Nanobody swaps against Salmonella YchJ

The target was YchJ, a UPF0225 family protein from Salmonella choleraesuis. Its site combined an aromatic-rich pocket between helices and strands with a more polar stretch of strand and loop beside it.

Target sequence: MSQPCPCGSADEYSLCCGRIVSGERVAPDPSHLMRSRYCAFVMKDADYLIKSWHPTCNAAAFRDDIIAGFANTRWLGLTIFEHTWSEAENTGYVSFIARFSEQGKTGAIIERSRFIKENGQWYYIDGTRPQLGRNDPCPCGSGKKFKKCCGQ

Starting nanobody: EVQLVESGGGLVQPGRSLTLSCAASGFTYNIPGEGWYRQAPGKQRELVAAILDLVRIYADSVKGRFTISRDNAKNSIYLQMNSLRPEDTALYYCAAFSSEEPAAYWGQGTQVTVSS

All structures and binding outcomes here were computed by a model, and none was measured in the lab. Residues are numbered sequentially along each chain, not by an antibody scheme.

At the start, the binder's CDR2 occupied the pocket. Its Leu54 lay among target Phe41, Trp75, Phe96, Ala98 and Ile109, and its Asp53 formed a salt bridge with target Arg37. CDR1 ran along target Asp126 to Arg129. Each trial was built on and compared with the baseline, meaning the best design so far.

Trial 1 combined F27D/V55F/R56T and ranked far lower than the start. In CDR1, Phe27 had rested on target Arg129. In CDR2, Val55 had touched target Phe41 and Ile66, and Arg56 had paired with target Glu102. The model could no longer place the binder reliably. Phenylalanine may have crowded the pocket, but no swap could be singled out.

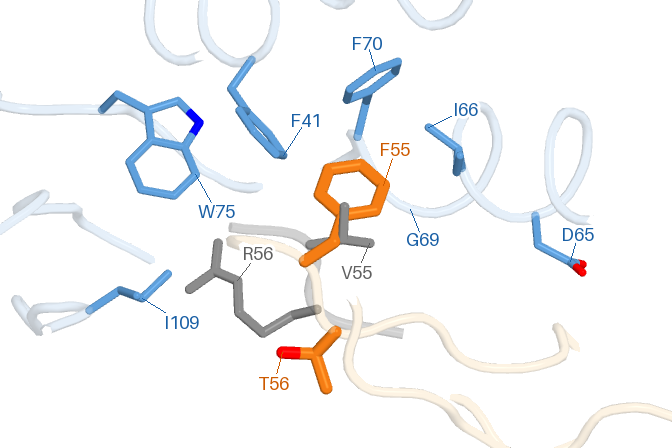
V55F/R56T near target Phe41, Ile66 and Trp75, with old side chains gray, new ones orange and target residues blue. In every panel, a dashed line is a polar contact in that particular model; the description keeps to bonds found in a majority of the models.

Trial 2, Y58L in CDR2, left the ranking about the same. Leucine has no hydroxyl, and the hydrogen bond to target Glu102 disappeared. CDR1 also lost contacts with target Asp126 and Gly127, while its Tyr29 reached target Tyr93 and Arg114, possibly compensating.

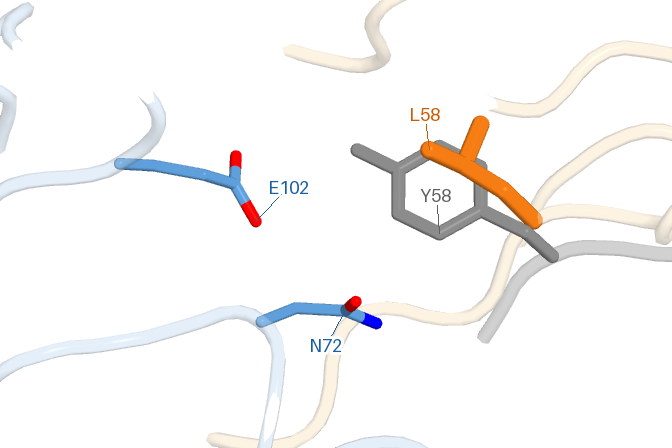
Y58L beside target Asn72 and Glu102.

In trial 3, I57T/E100S was predicted to bind about as well as the baseline. Thr57 in CDR2 kept isoleucine's contact with target Asp65 and added a hydrogen bond to its backbone, in a shifted pose. CDR3 position 100 had no lasting contact before or after.

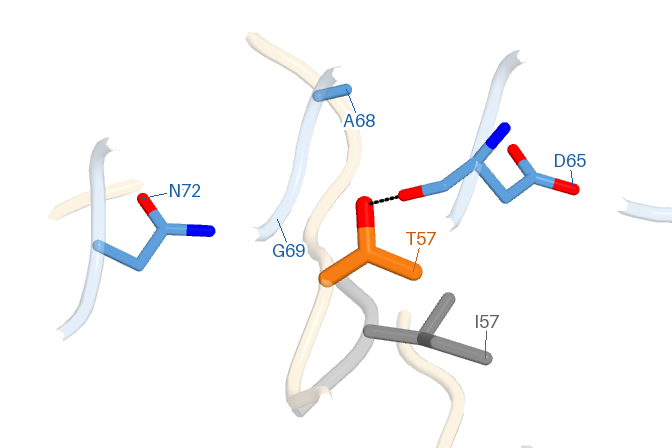
I57T beside target Asp65, Ala68 and Gly69.

Trial 4 put Y29N/I31Y in CDR1, with no real change in rank. Position 29 still only grazed target Thr128. The new Tyr31 kept the backbone hydrogen bond to target Gly127 and added a bond to target Arg129, but binder Leu52 lost its contact with target Phe62.

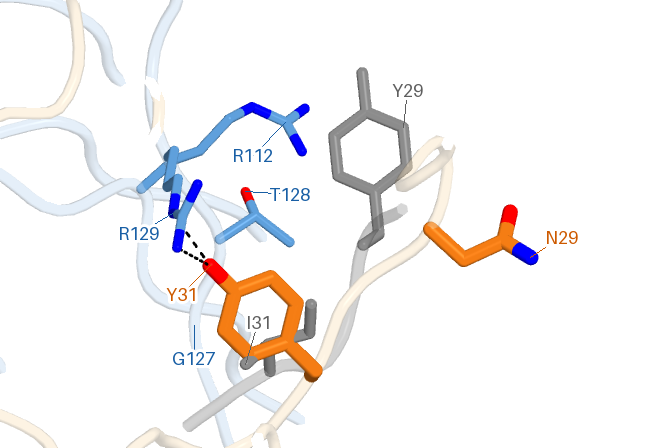
Y29N/I31Y near target Gly127, Thr128 and Arg129.

Trial 5, E34Q/R56H, ranked level with the baseline. The swaps removed the salt bridges from CDR1 Glu34 to target Arg129 and from CDR2 Arg56 to target Glu102, although histidine still hydrogen-bonded to that glutamate. Neither charge pair appeared essential.

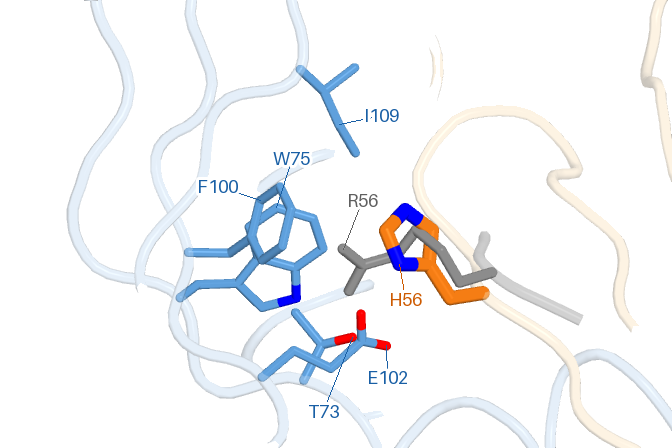
R56H near target Thr73, Phe100 and Glu102.

Trial 6 made I31P/P32S in CDR1, and the design was about as likely to bind, by the model. Proline lacks a backbone NH, and position 31 lost its hydrogen bond with target Gly127. The serine took over Pro32's contact with target Asp126.

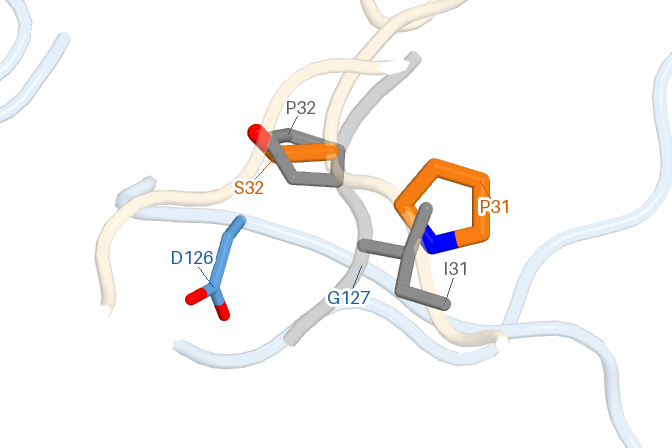
I31P/P32S beside target Asp126 and Gly127.

Trial 7, P32N/E34Q/L54G, was predicted to bind far worse. The old residues had contacted target Asp126, Arg129 and the aromatic pocket, respectively, and the new design had no dependable pose. E34Q had been tolerated in trial 5. Emptying the pocket of leucine seemed the likeliest cause, though P32N may have contributed.

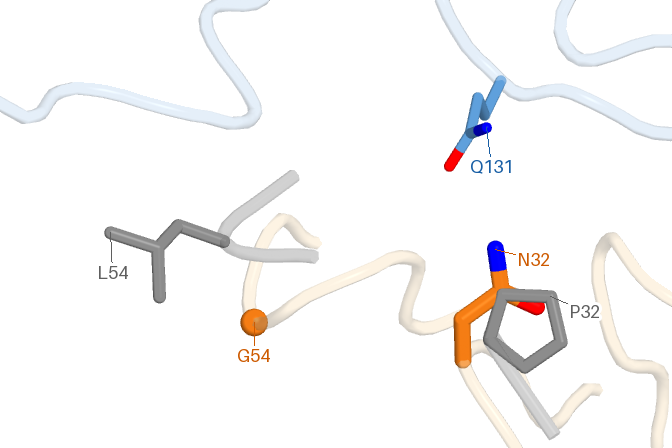
P32N/L54G with target Gln131, the old binder superimposed on the new pose.

In trial 8, F27E in CDR1 made little difference to the ranking. The ring's contact with target Arg129 was lost, and glutamate formed no stable salt bridge in its place. The binder shifted, bringing its Pro32 against target Cys57 and Phe62. The ring thus looked dispensable.

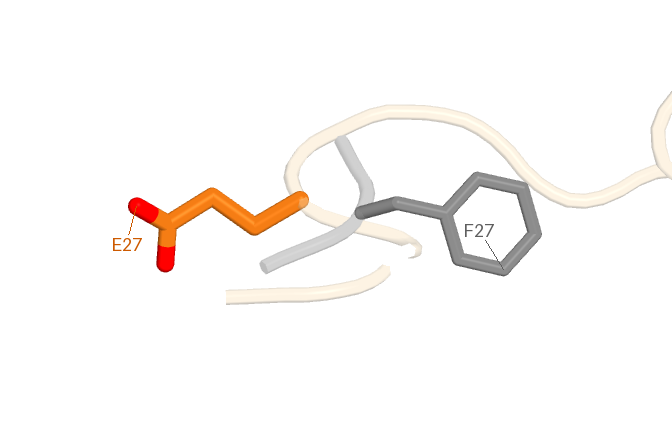
F27E, with the old binder superimposed on the new pose and no target residue near enough to draw.

Trial 9 tested R56H alone, which ranked about even with the baseline. Arginine's contacts with target Thr73, Phe100 and Glu102 gave way to a histidine that only brushed target Gly69 and Glu102. Exposed charge pairs compete with water, which may explain the low cost.

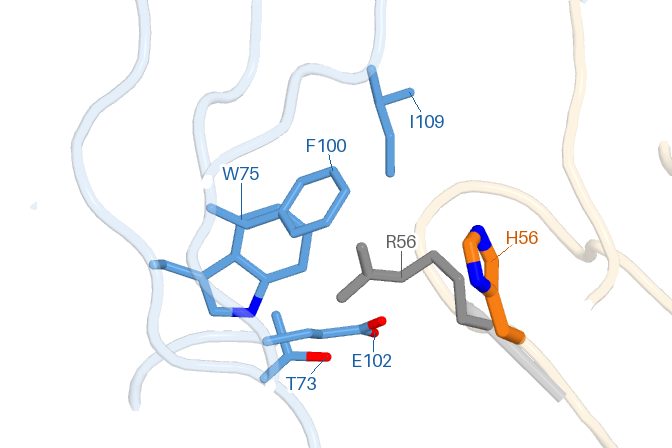
R56H with target Trp75, Phe100 and Glu102.

Trial 10, P32S/E34V/I57T, was predicted to bind neither better nor worse. In a shifted pose, binder Ser32 sat loosely by target Asp126, and Val34 could not keep the salt bridge to target Arg129. Binder Thr57 again bonded to the backbone of target Asp65. The starting design remained the baseline.

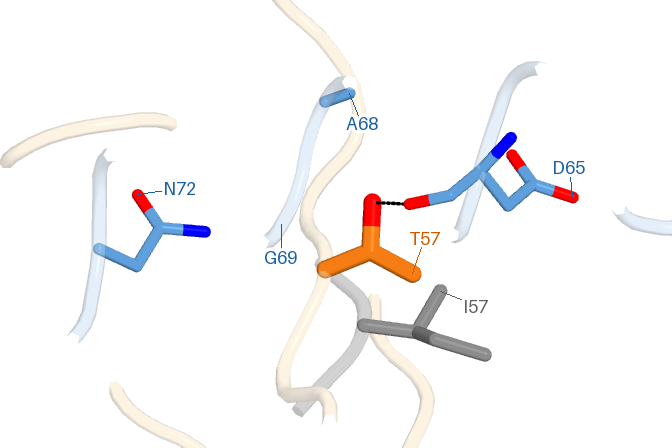
I57T near target Asp65, Gly69 and Asn72.

Trial 11 combined P32S/G33I/V55L and ranked slightly higher. In CDR2, Leu55 kept valine's contacts with target Phe41 and Ile66 and also reached Phe70. In CDR1, Ser32 loosened the contact with target Asp126, while Ile33 grazed target Phe62 where glycine had made no lasting contact. Fuller coverage of this hydrophobic surface was a plausible reason, though the swaps were not separated. All three were carried forward.

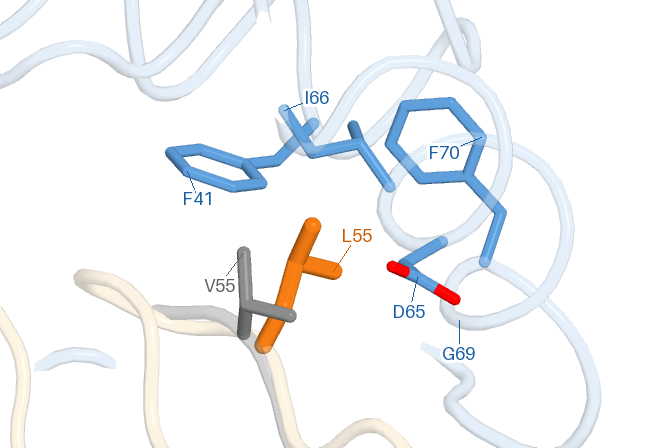
V55L among target Phe41, Ile66 and Phe70.

Trial 12, D53I/L54W in CDR2, was less likely to bind than the new baseline, by the model. Isoleucine stayed against target Trp53 and Tyr124 but gave up the salt bridge to Arg37. Tryptophan reached further, to target Met34 and Tyr38, and the pose moved. The lost charge, the added bulk or both could have been responsible.

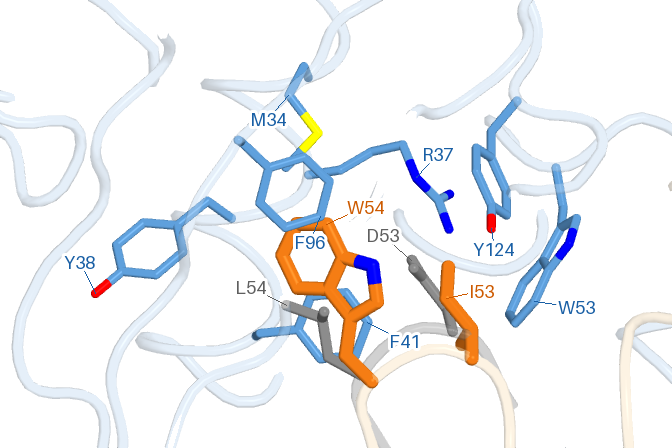
D53I/L54W among target Met34, Arg37, Tyr38 and Phe41.

With A103T in trial 13, the ranking held steady. Neither side chain at this CDR3 position engaged the target. New framework contacts, including a hydrogen bond from binder Asn72 to target Arg129, brought no evident benefit.

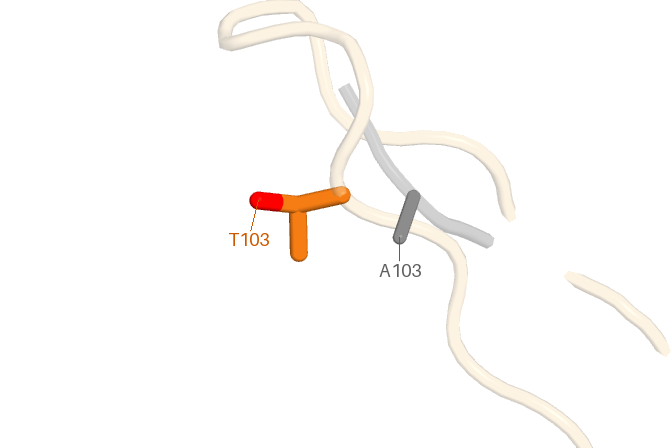
A103T, with the old binder overlaid on the new pose and no target residue within drawing range.

Trial 14, S99P in CDR3, was predicted to bind much like the baseline. Serine's hydrogen bond to target Asp126 was replaced by proline resting against target Thr56 and Cys57, apparently an even trade.

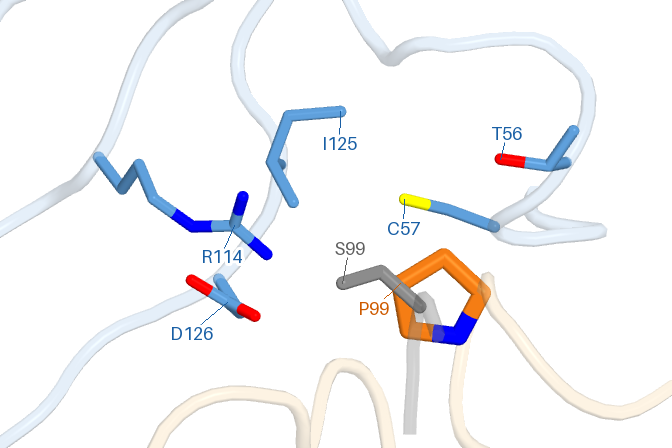
S99P near target Thr56, Cys57 and Asp126.

Trial 15 made I31P alone and ranked far higher, becoming the baseline. Binder Ile31 had by then only skimmed target Asp126 and Gly127, and proline hardly met the target either. The pose shifted, however: binder Tyr29 settled on target Arg114 and Asp126, and binder Asn30 paired backbone to backbone with target Gly127. Proline restricts the backbone and may have held CDR1 in a shape suited to that strand. The design in trial 6 also had Pro31 and Ser32 but showed no gain, so the benefit seemed to depend on Ile33, Leu55 or both.

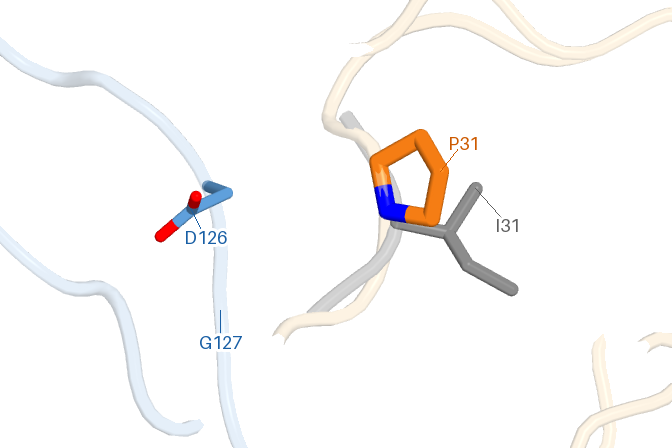
I31P beside target Asp126 and Gly127.

Trial 16, L52I in CDR2, ranked alongside that baseline. Both isomers lay against target Phe62 and Ile66, with isoleucine touching target Trp53 in place of Asp65. This hydrophobic patch seemed to accept either shape.

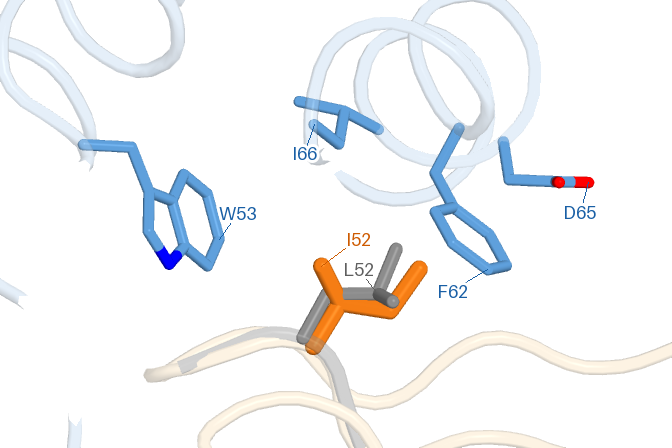
L52I among target Trp53, Phe62, Asp65 and Ile66.

In trial 17, L54V left predicted binding essentially unchanged. The shorter CDR2 side chain still reached target Phe41, Trp75, Phe96 and Ile109, which suggested that a modest branched hydrophobe was enough for the pocket.

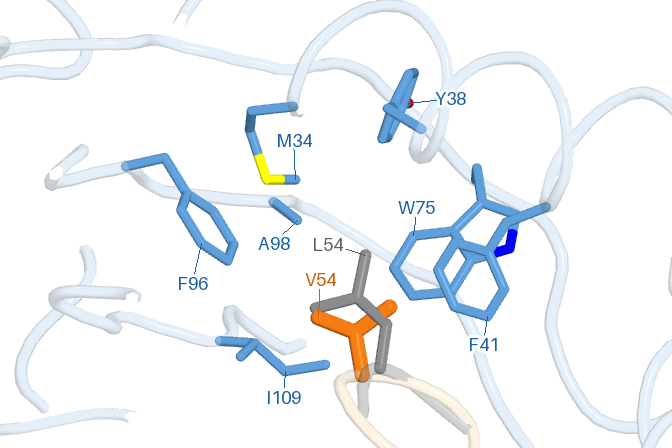
L54V among target Phe41, Trp75, Phe96 and Ile109.

Trial 18, I57L in CDR2, was predicted to bind worse. Both residues rested on target Asp65, so the local contact did not explain the drop. Elsewhere, binder Ile33 lost target Ala59 and binder Leu52 lost target Asp65, but new polar contacts also appeared, leaving the cause uncertain.

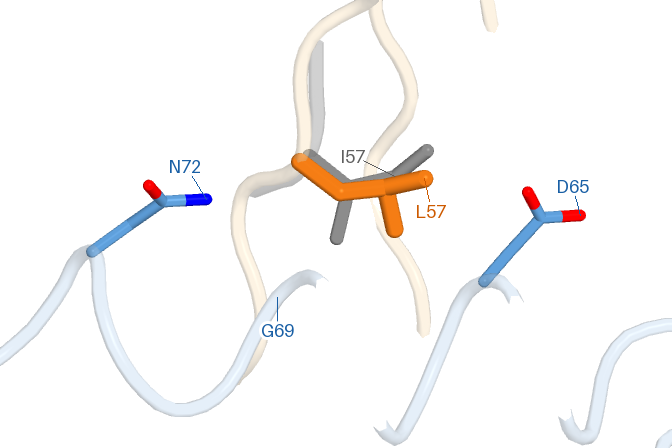
I57L beside target Asp65, Gly69 and Asn72.

Trial 19 put F97P/S98R in CDR3 and was slightly more likely to bind, by the model. Position 97 exchanged target Phe62 for Cys57, while arginine, like serine, only brushed target Thr56. Binder Tyr29 gained a hydrogen bond to target Tyr93 and contact with Gly127, so the effect may have been indirect. Both swaps were kept, and neither could be credited alone.

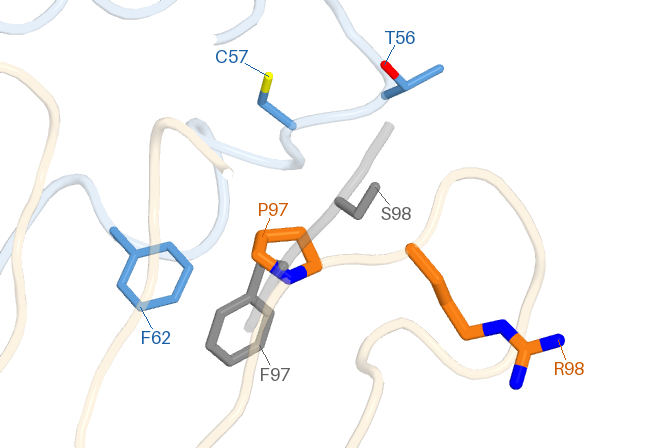
F97P/S98R near target Thr56, Cys57 and Phe62.

That design was the best overall, carrying I31P/P32S/G33I/V55L/F97P/S98R. It ranked far higher than the start, and its interface was modelled with confidence.

Final nanobody: EVQLVESGGGLVQPGRSLTLSCAASGFTYNPSIEGWYRQAPGKQRELVAAILDLLRIYADSVKGRFTISRDNAKNSIYLQMNSLRPEDTALYYCAAPRSEEPAAYWGQGTQVTVSS

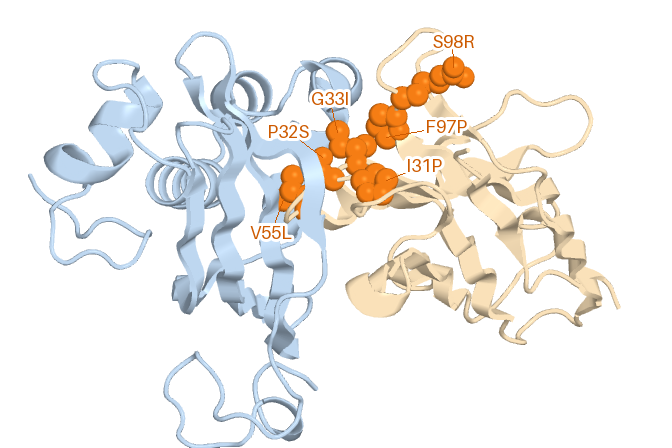
The whole final complex, with the target pale blue, the binder pale orange and side chains changed from the start as orange spheres.

Against YchJ, the predictions favored an aliphatic CDR2 core. Leucine or isoleucine at binder position 52 covered target Phe62 and Ile66, leucine or valine at 54 sat in the aromatic pocket, and leucine at 55 extended to target Phe70. Beside them, binder Asp53 paired with target Arg37 and hydrogen-bonded to target Tyr124.

In CDR1, they favored Pro31 in the company of Ser32 and Ile33, probably for its effect on loop shape. That arrangement put the binder's aromatic Tyr29 against target Tyr93 and Arg114, and its Asn30 backbone against target Gly127. The small, polar Ser32 bonded to target Trp53 and Ile125, and the hydrophobic Ile33 lay on target Trp53 and Phe62. The CDR3 pair of Pro97 and Arg98 added a little.

Binder positions 27, 34, 56 and 58 tolerated the loss of their original contacts, and an extra hydrogen bond was no guarantee of a higher rank. The predictions argued against leucine at binder position 57. Less certainly, because these swaps came in combinations, they also argued against glycine or tryptophan at 54, phenylalanine at 55 and removing the charge at 53.